# Changing a minibinder against a bacterial YgiT-type zinc finger domain-containing protein

Target sequence: MENTKCHFCGKEEFEERHVEYVYRRDGKYLIIRNVPCEVCLSCGERYYPAEALLAIEKRFKAIHEKHELPQQTVKVPIEAFAAK

Starting binder: GVTLEVRPKSVVPSENASFELEKISDNQGVLTAIVDGNLVLVIVRMRRGRPFVDIYEEKPGKVDIRLRLYESKEETIVTVIINGNEFEMIFIHN

This is the structural model for those sequences.
């Protein structure tokens, strides 16, 4: 009886970790630190509590649509790959 | 324990999008979408009464993907919204 396997590798060994998450929508970004997730120990895929993803989306909208201030910002250089 | 039921809730046919909503087990469902040639997988695993989600994007940020969560004593519903198309994964508590 299959229960909750990692979809990509089929293993059932997971570990809870707190990771950095980059949320991206409509060309805009939000970096959230210390996000809880379950990480597949075999392939490294990350599975997040649904409520955590909802909280991130709400924070993204608050910052980018309702103009609330983030805790901090960073400048991120953007370049095109030259050999292309 | 839970029992999973999957169903499309509100889906508008489109030439540039295809969807497959699949029950893997009573604790796991997967929505596969190809939108304008971009592959997306939304995988929901129910573990210890809580839904855990992996949103895999072949090209991050190319597809509009949103979630909605409803929780009650009787059921937990994870709704996946891709470009306005809604798909439900309904975990019935038992």
């Amino acid at each position: 009886m299959e229960n909750t396997k990692c979809h990509f590798c089929g293993k059932e060994e997971f570990e809870e970790r707190h990771v950095e998450y980059v949320y991206r929508r409509d060309g805009k970004y939000l970096i959230i630190r210390n996000v809880p997730c379950e990480v597949c120990l075999s392939c490294g895929e990350r599975y997040y509590p649904a409520e955590a993803l909802l909280a991130i989306e709400k924070r993204f909208k608050a910052i980018h649509e309702k103009h609330e201030l983030p805790q901090q910002t960073v400048k991120v250089p953007i370049e095109a790959f030259a050999a292309k | 324990g839970v029992t999973l039921e999957v169903r499309p809730k509100s889906v508008v046919p489109s030439e540039n999008a295809s969807f497959e909503l699949e029950k893997i087990s009573d604790n796991q469902g997967v929505l596969t979408a190809i939108v304008d040639g971009n592959l997306v997988l939304v995988i929901v695993r129910m573990r210890r009464g809580r839904p855990f989600v992996d949103i895999y994007e072949e090209k991050p940020g190319k597809v509009d993907i949103r979630l909605r969560l409803y929780e009650s004593k009787e059921e937990t519903i994870v709704t996946v919204i891709i470009n306005g198309n809604e798909f439900e994964m309904i975990f019935i508590h038992n």

All structures and outcomes here are computed predictions, and none has been checked by experiment.

## 1. Ile43→Ala

The binder's Ile43, on strand 4, rests against target His7, Phe8 and Tyr47. All told, the Ile43→Ala mutant is predicted to bind about as well as the starting design, which remains the incumbent (the best so far). Alanine reaches only His7, so the other two contacts appear dispensable here.

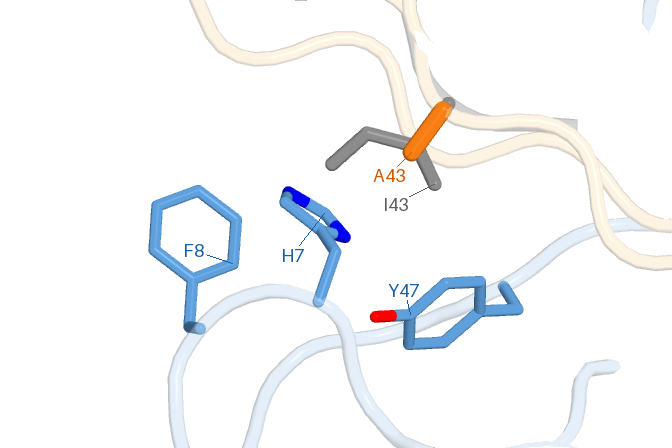
Ile43→Ala by target His7, Phe8 and Tyr47, with the old side chain gray, the new one orange and target residues blue. Only one of the repeated predictions is pictured each time, with dashes for its possible hydrogen bonds; a bond that most other predictions lack is treated as absent in the text.

## 2. Pro51→His/Ile55→Trp/Ile65→Met

On strand 5, Pro51 touches target Ala50 and shares a backbone hydrogen bond with it, while Ile55 touches target Leu53. Ile65, on strand 6, bonds through its backbone to target Arg25. The predicted effect on binding is strongly negative, and the changes are dropped.

His51 keeps the backbone bond but loses the packing, Trp55 meets target Tyr21 and Leu53, and Met65 has no lasting partner. Losing proline's fit and rigidity may hurt, but no change is isolated.

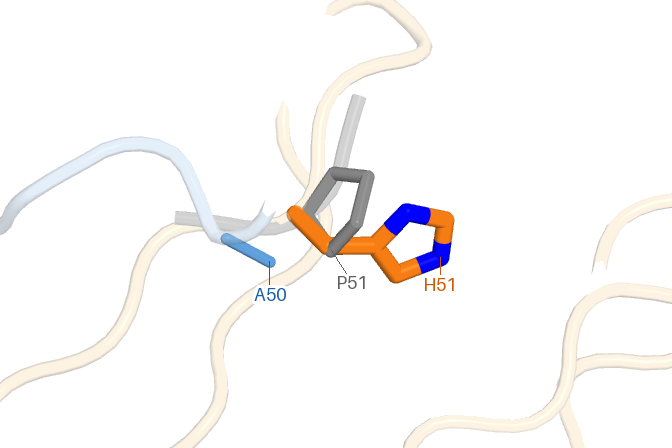
Pro51→His next to target Ala50.

## 3. Tyr56→Arg

Tyr56, on strand 5, lies against target Phe8. Introducing arginine is expected to raise binding, and this mutant becomes the incumbent.

Arg56 still touches Phe8 and adds a salt bridge to target Glu45. The binder's Asp54 sits close to that same glutamate, so the positive charge plausibly helps by offsetting repulsion between the two acids.

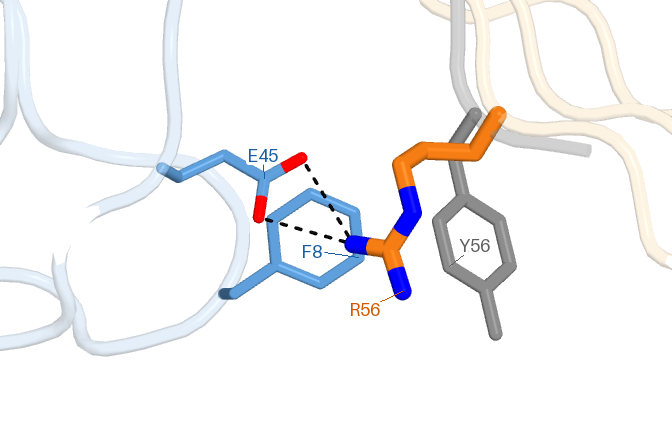
Tyr56→Arg with target Phe8 and Glu45.

## 4. Val12→Thr/Arg45→Met/Asp54→Asn

Val12 is a loop residue with no stable target contact. Arg45, on strand 4, touches target Thr4, Phe14 and Tyr47 and pairs with target Glu38. Asp54 lies against target Tyr47 and the like-charged Glu45. In this mutant the modelled interaction is strengthened, and all three changes join Arg56 in the incumbent.

Thr12 remains uninvolved, and Met45 keeps the packing without the salt bridge. Asn54 hydrogen-bonds to target Glu45 and the Arg46 backbone while touching target Phe8 and Tyr47. Replacing a repelled acid with a hydrogen-bond donor is a likely explanation, though the other changes may contribute.

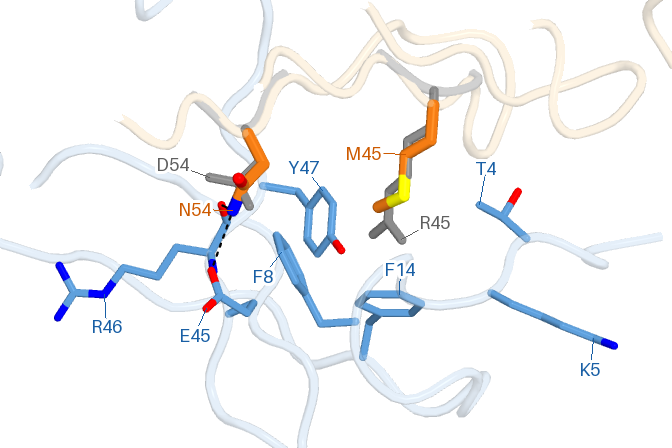
Arg45→Met and Asp54→Asn among target Thr4, Phe8, Phe14, Glu45, Arg46 and Tyr47.

## 5. Arg56→Trp

Arg56 contacts target Phe8 and forms its salt bridge with target Glu45. The Arg56→Trp mutant's predicted grip is about as tight as before, so arginine stays.

Tryptophan retains only the Phe8 contact. With binder position 54 now neutral, a compensating positive charge may matter less.

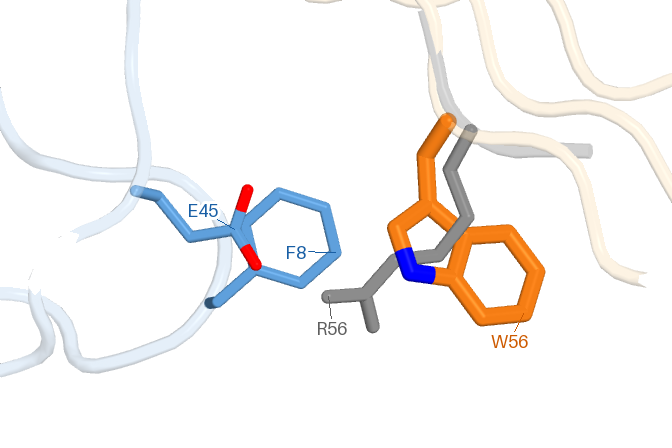
Arg56→Trp beside target Phe8 and Glu45.

## 6. Met46→Leu

Met46, on strand 4, makes a backbone hydrogen bond to target Thr4. Relative to the incumbent, Met46→Leu gives a roughly equivalent predicted binder and is not kept. Leucine makes the same bond, which suggests that the main chain does the work here.

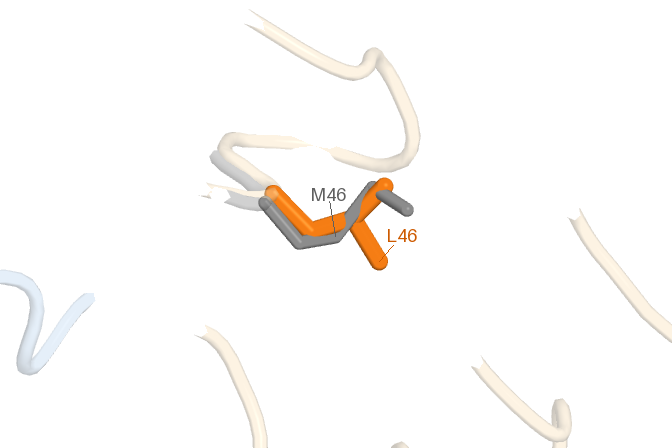
Met46→Leu, with no target residue near enough to draw.

## 7. Arg48→Met

The backbone of loop residue Arg48 hydrogen-bonds to target Glu2. Overall, the mutant is computed to bind much the same, leaving the incumbent in place. Met48 loses that bond and only grazes target Glu38, so neither the bond nor the charge seems essential.

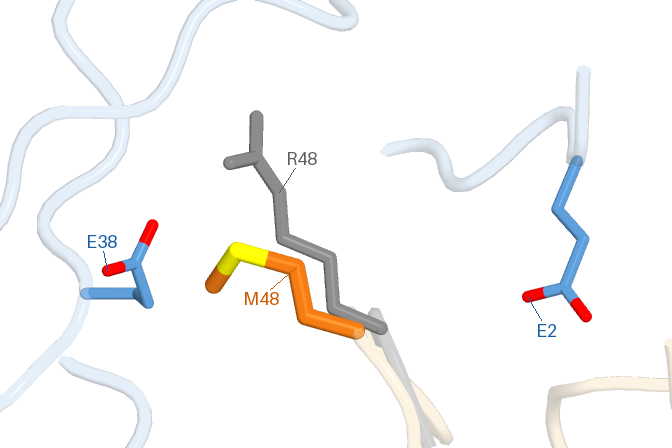
Arg48→Met near target Glu2 and Glu38.

## 8. Arg56→Ala

In the incumbent, Arg56 spans target Phe8 and Glu45. Introducing alanine is predicted to leave binding essentially intact, and the incumbent stands.

Ala56 has no salt bridge and scarcely reaches Phe8. As with tryptophan, the implication is that arginine's earlier benefit depended on its surroundings, perhaps on having Asp54 nearby in the binder.

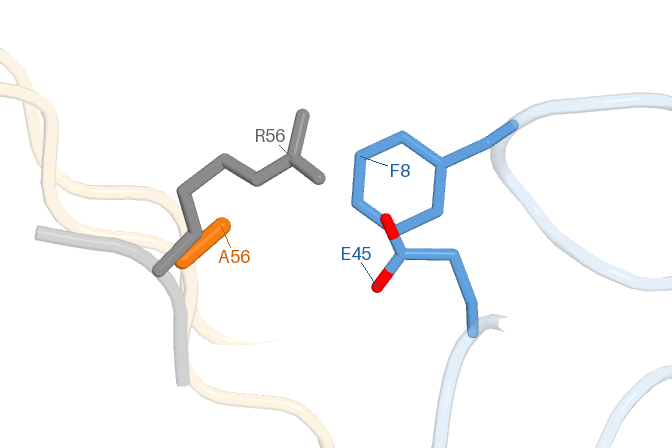
Arg56→Ala with target Phe8 and Glu45.

## 9. Arg50→Tyr/Pro51→Glu/Asn54→Gln

Along strand 5, Arg50 pairs with target Glu51, Pro51 sits on target Ala50, and Asn54 bonds to target Glu45 and Arg46. The computed effect on binding is large and negative, so none of these changes is kept.

Tyr50 finds no steady partner, and the binder's new Glu51 keeps only the backbone bond. Gln54 still bonds to target Glu45 but loses the bond to the Arg46 backbone. Binder Val42 and Val44 also take over contacts from Ile43, suggesting a shifted strand 4. Pro51 is replaced here as in mutant 2, which makes its loss a suspect without proving it the cause.

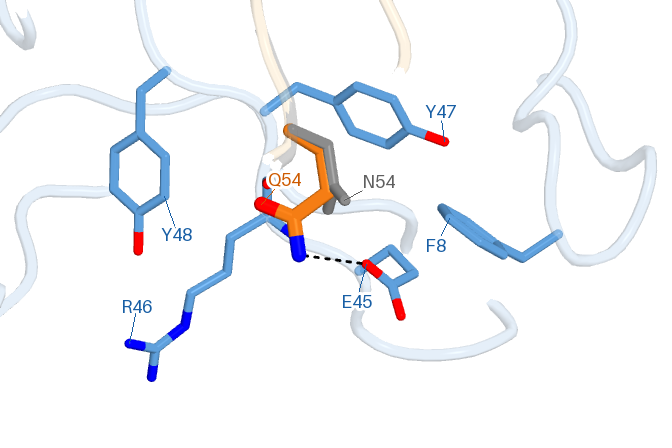
Asn54→Gln among target Phe8, Glu45, Arg46, Tyr47 and Tyr48.

## 10. Val30→Asn/Met46→Phe/Ile55→Val

Val30, on strand 3, leans on target His7, Met46 bonds to target Thr4, and Ile55 brushes target Leu53. In this mutant the predicted interaction is weakened, and the incumbent stays.

Asn30 and Phe46 make only faint contact with their partners, and Val55 has none that persists. Binder Met45 also leaves target Phe14 and picks up target Cys6. Several small losses may be adding up.

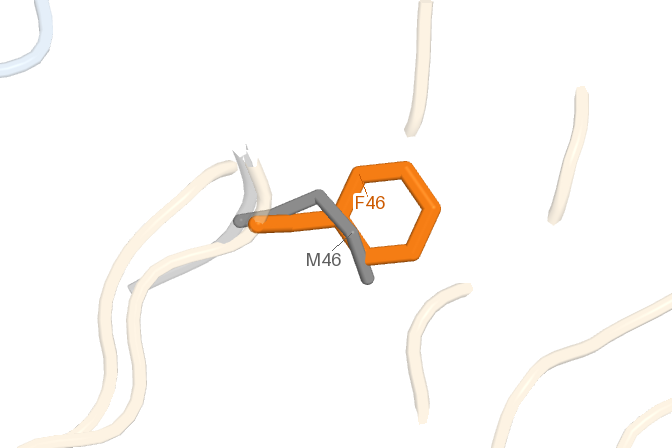
Met46→Phe, with no target residue within drawing distance.

## 11. Leu69→Lys

Leu69, on strand 6, lies against target Glu51 and Leu54. The mutant's modelled grip is neither clearly tighter nor looser, so leucine remains. Lys69 exchanges that packing for a salt bridge to target Glu51, apparently an even trade.

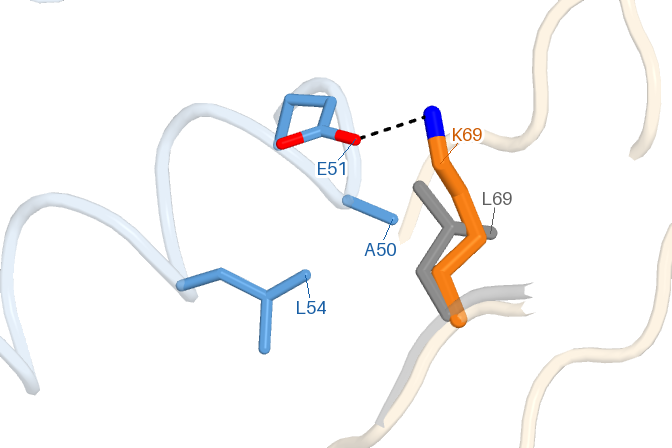
Leu69→Lys by target Ala50, Glu51 and Leu54.

## 12. Asn54→Lys

Asn54 touches target Phe8 and Tyr47 and hydrogen-bonds to target Glu45 and the Arg46 backbone. Compared with the incumbent, Asn54→Lys is expected to make an equivalent binder, and it is not adopted.

Lysine keeps the packing and replaces the hydrogen bonds with a salt bridge to Glu45. Either kind of polar partner seems to suit this acid.

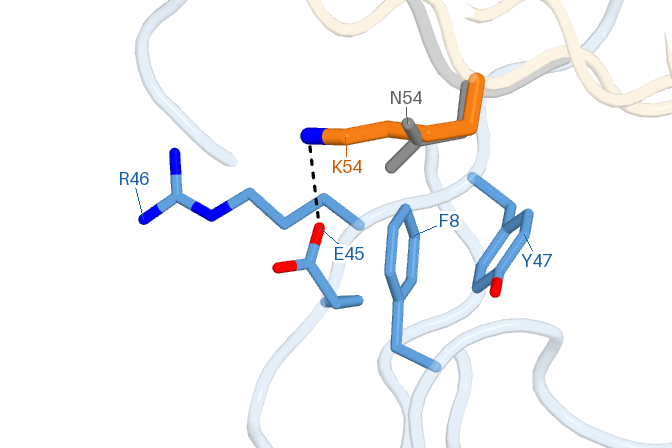
Asn54→Lys with target Phe8, Glu45, Arg46 and Tyr47.

## 13. Ile55→Pro

Ile55 makes only glancing contact with target Leu53. On balance, the mutant is predicted to bind no differently, and isoleucine stays.

Pro55 sits more fully against Leu53. Proline often disrupts strands because it lacks a backbone NH, but the modelled interface appears not to need one at this position.

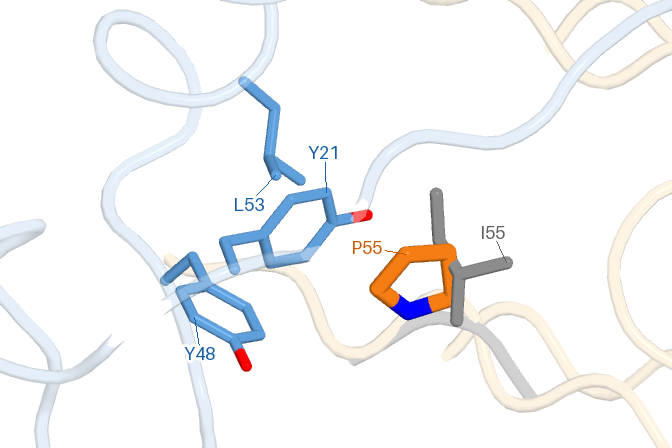
Ile55→Pro near target Tyr21, Tyr48 and Leu53.

## 14. Leu41→Lys/Arg50→Gln/Asn54→Ser

Leu41, on strand 4, skims target Phe8, Arg50 pairs with target Glu51, and Asn54 bonds to target Glu45 and Arg46. The predicted effect on binding is about neutral, so the incumbent is unchanged.

Lys41 stays marginal and Gln50 loses the salt bridge, while Ser54 preserves both hydrogen bonds. Serine can apparently stand in for asparagine, and Arg50's charge looks optional, although opposing effects could be cancelling.

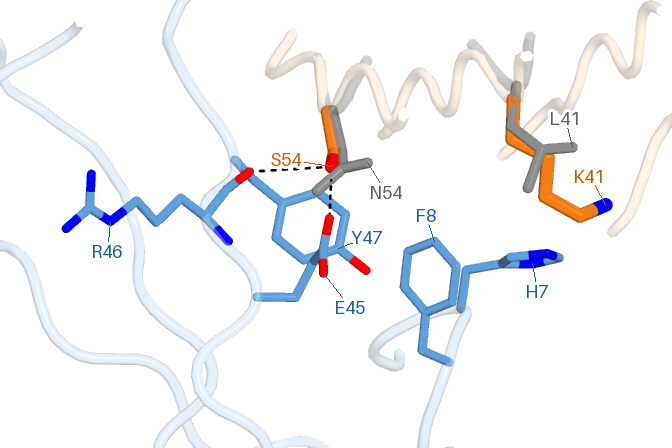
Asn54→Ser and Leu41→Lys with target His7, Phe8, Glu45, Arg46 and Tyr47.

## 15. Met45→Lys/Val53→Leu/Arg56→Ile

Met45 covers target Thr4, Phe14 and Tyr47. Val53, on strand 5, pairs backbones with target Tyr48 and touches target Ala50 and Leu53, while Arg56 contacts target Phe8 and Glu45. Introducing these changes is predicted to lower binding, and they are discarded.

Lys45 loses Phe14 and bonds to the backbone of target Lys5. Leu53 keeps valine's contacts, and Ile56 keeps only Phe8. Since position 56 tolerates other uncharged residues, the likelier causes are a charge beside the aromatic patch or extra bulk at 53.

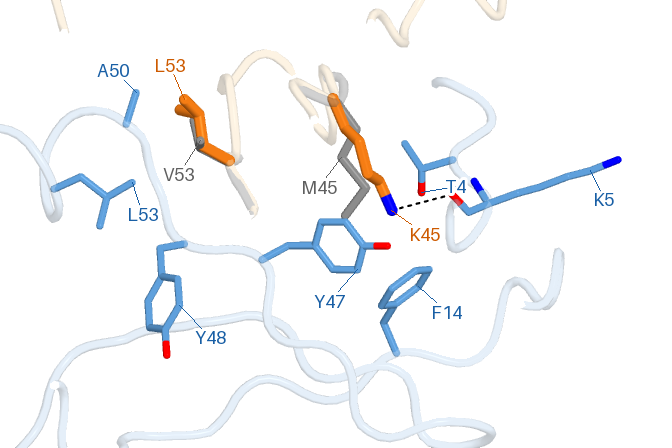
Val53→Leu and Met45→Lys among target Thr4, Lys5, Phe14, Tyr47, Tyr48, Ala50 and Leu53.

## 16. Met45→Phe/Phe52→Gly/Arg66→Tyr

Met45 touches target Thr4, Phe14 and Tyr47, and Phe52, on strand 5, lies across target Glu38, Tyr47, Tyr48 and Pro49. Arg66, on strand 6, pairs with target Glu57 near the target's positive Arg25 and Lys61. In this mutant the computed interaction is weakened, and the incumbent is retained.

Phe45 keeps methionine's partners, and Tyr66 rests on Arg25 and Glu57 without a salt bridge. Gly52 hardly reaches Tyr48 and Pro49. Losing the broad contact of the Phe52 ring is the most plausible cause, though it is not tested alone.

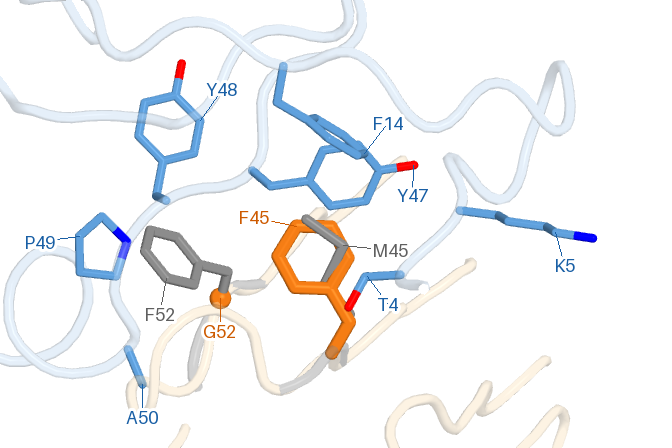
Met45→Phe and Phe52→Gly with target Thr4, Phe14, Tyr47, Tyr48 and Pro49.

## The final design and what the predictions favor

The best design is mutant 4, which carries Val12→Thr/Arg45→Met/Asp54→Asn/Tyr56→Arg. It is predicted to bind far better than the start, and its interface is modelled with confidence.

Final sequence: GVTLEVRPKSVTPSENASFELEKISDNQGVLTAIVDGNLVLVIVMMRRGRPFVNIREEKPGKVDIRLRLYESKEETIVTVIINGNEFEMIFIHN

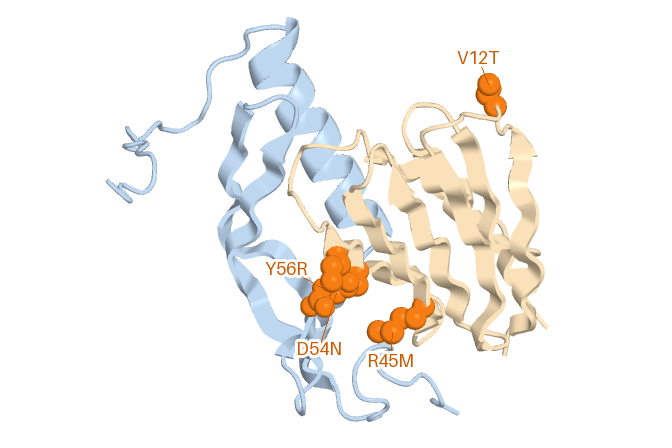
The final complex, with the target pale blue, the binder pale orange and side chains that differ from the start as orange spheres.

The predictions favor an interface centered on binder strand 5, where Pro51 and Val53 make backbone bonds to target Ala50 and Tyr48 and the aromatic Phe52 lies between them. Next to this, they favor a nonpolar side chain such as methionine at binder position 45, over target Phe14 and Tyr47. Opposite target Glu45, position 54 does well with a hydrogen-bond donor or a positive charge: asparagine, lysine and probably serine. Arginine at 56 helps in the starting background but becomes optional later. Binder positions 43, 46, 48, 55 and 69 each accept a single change with little predicted effect.

The predictions argue against leaving an uncompensated acid beside target Glu45, replacing binder Pro51, removing the Phe52 ring or thinning several peripheral contacts at once. These warnings are inferences, drawn mostly from mutants with several changes.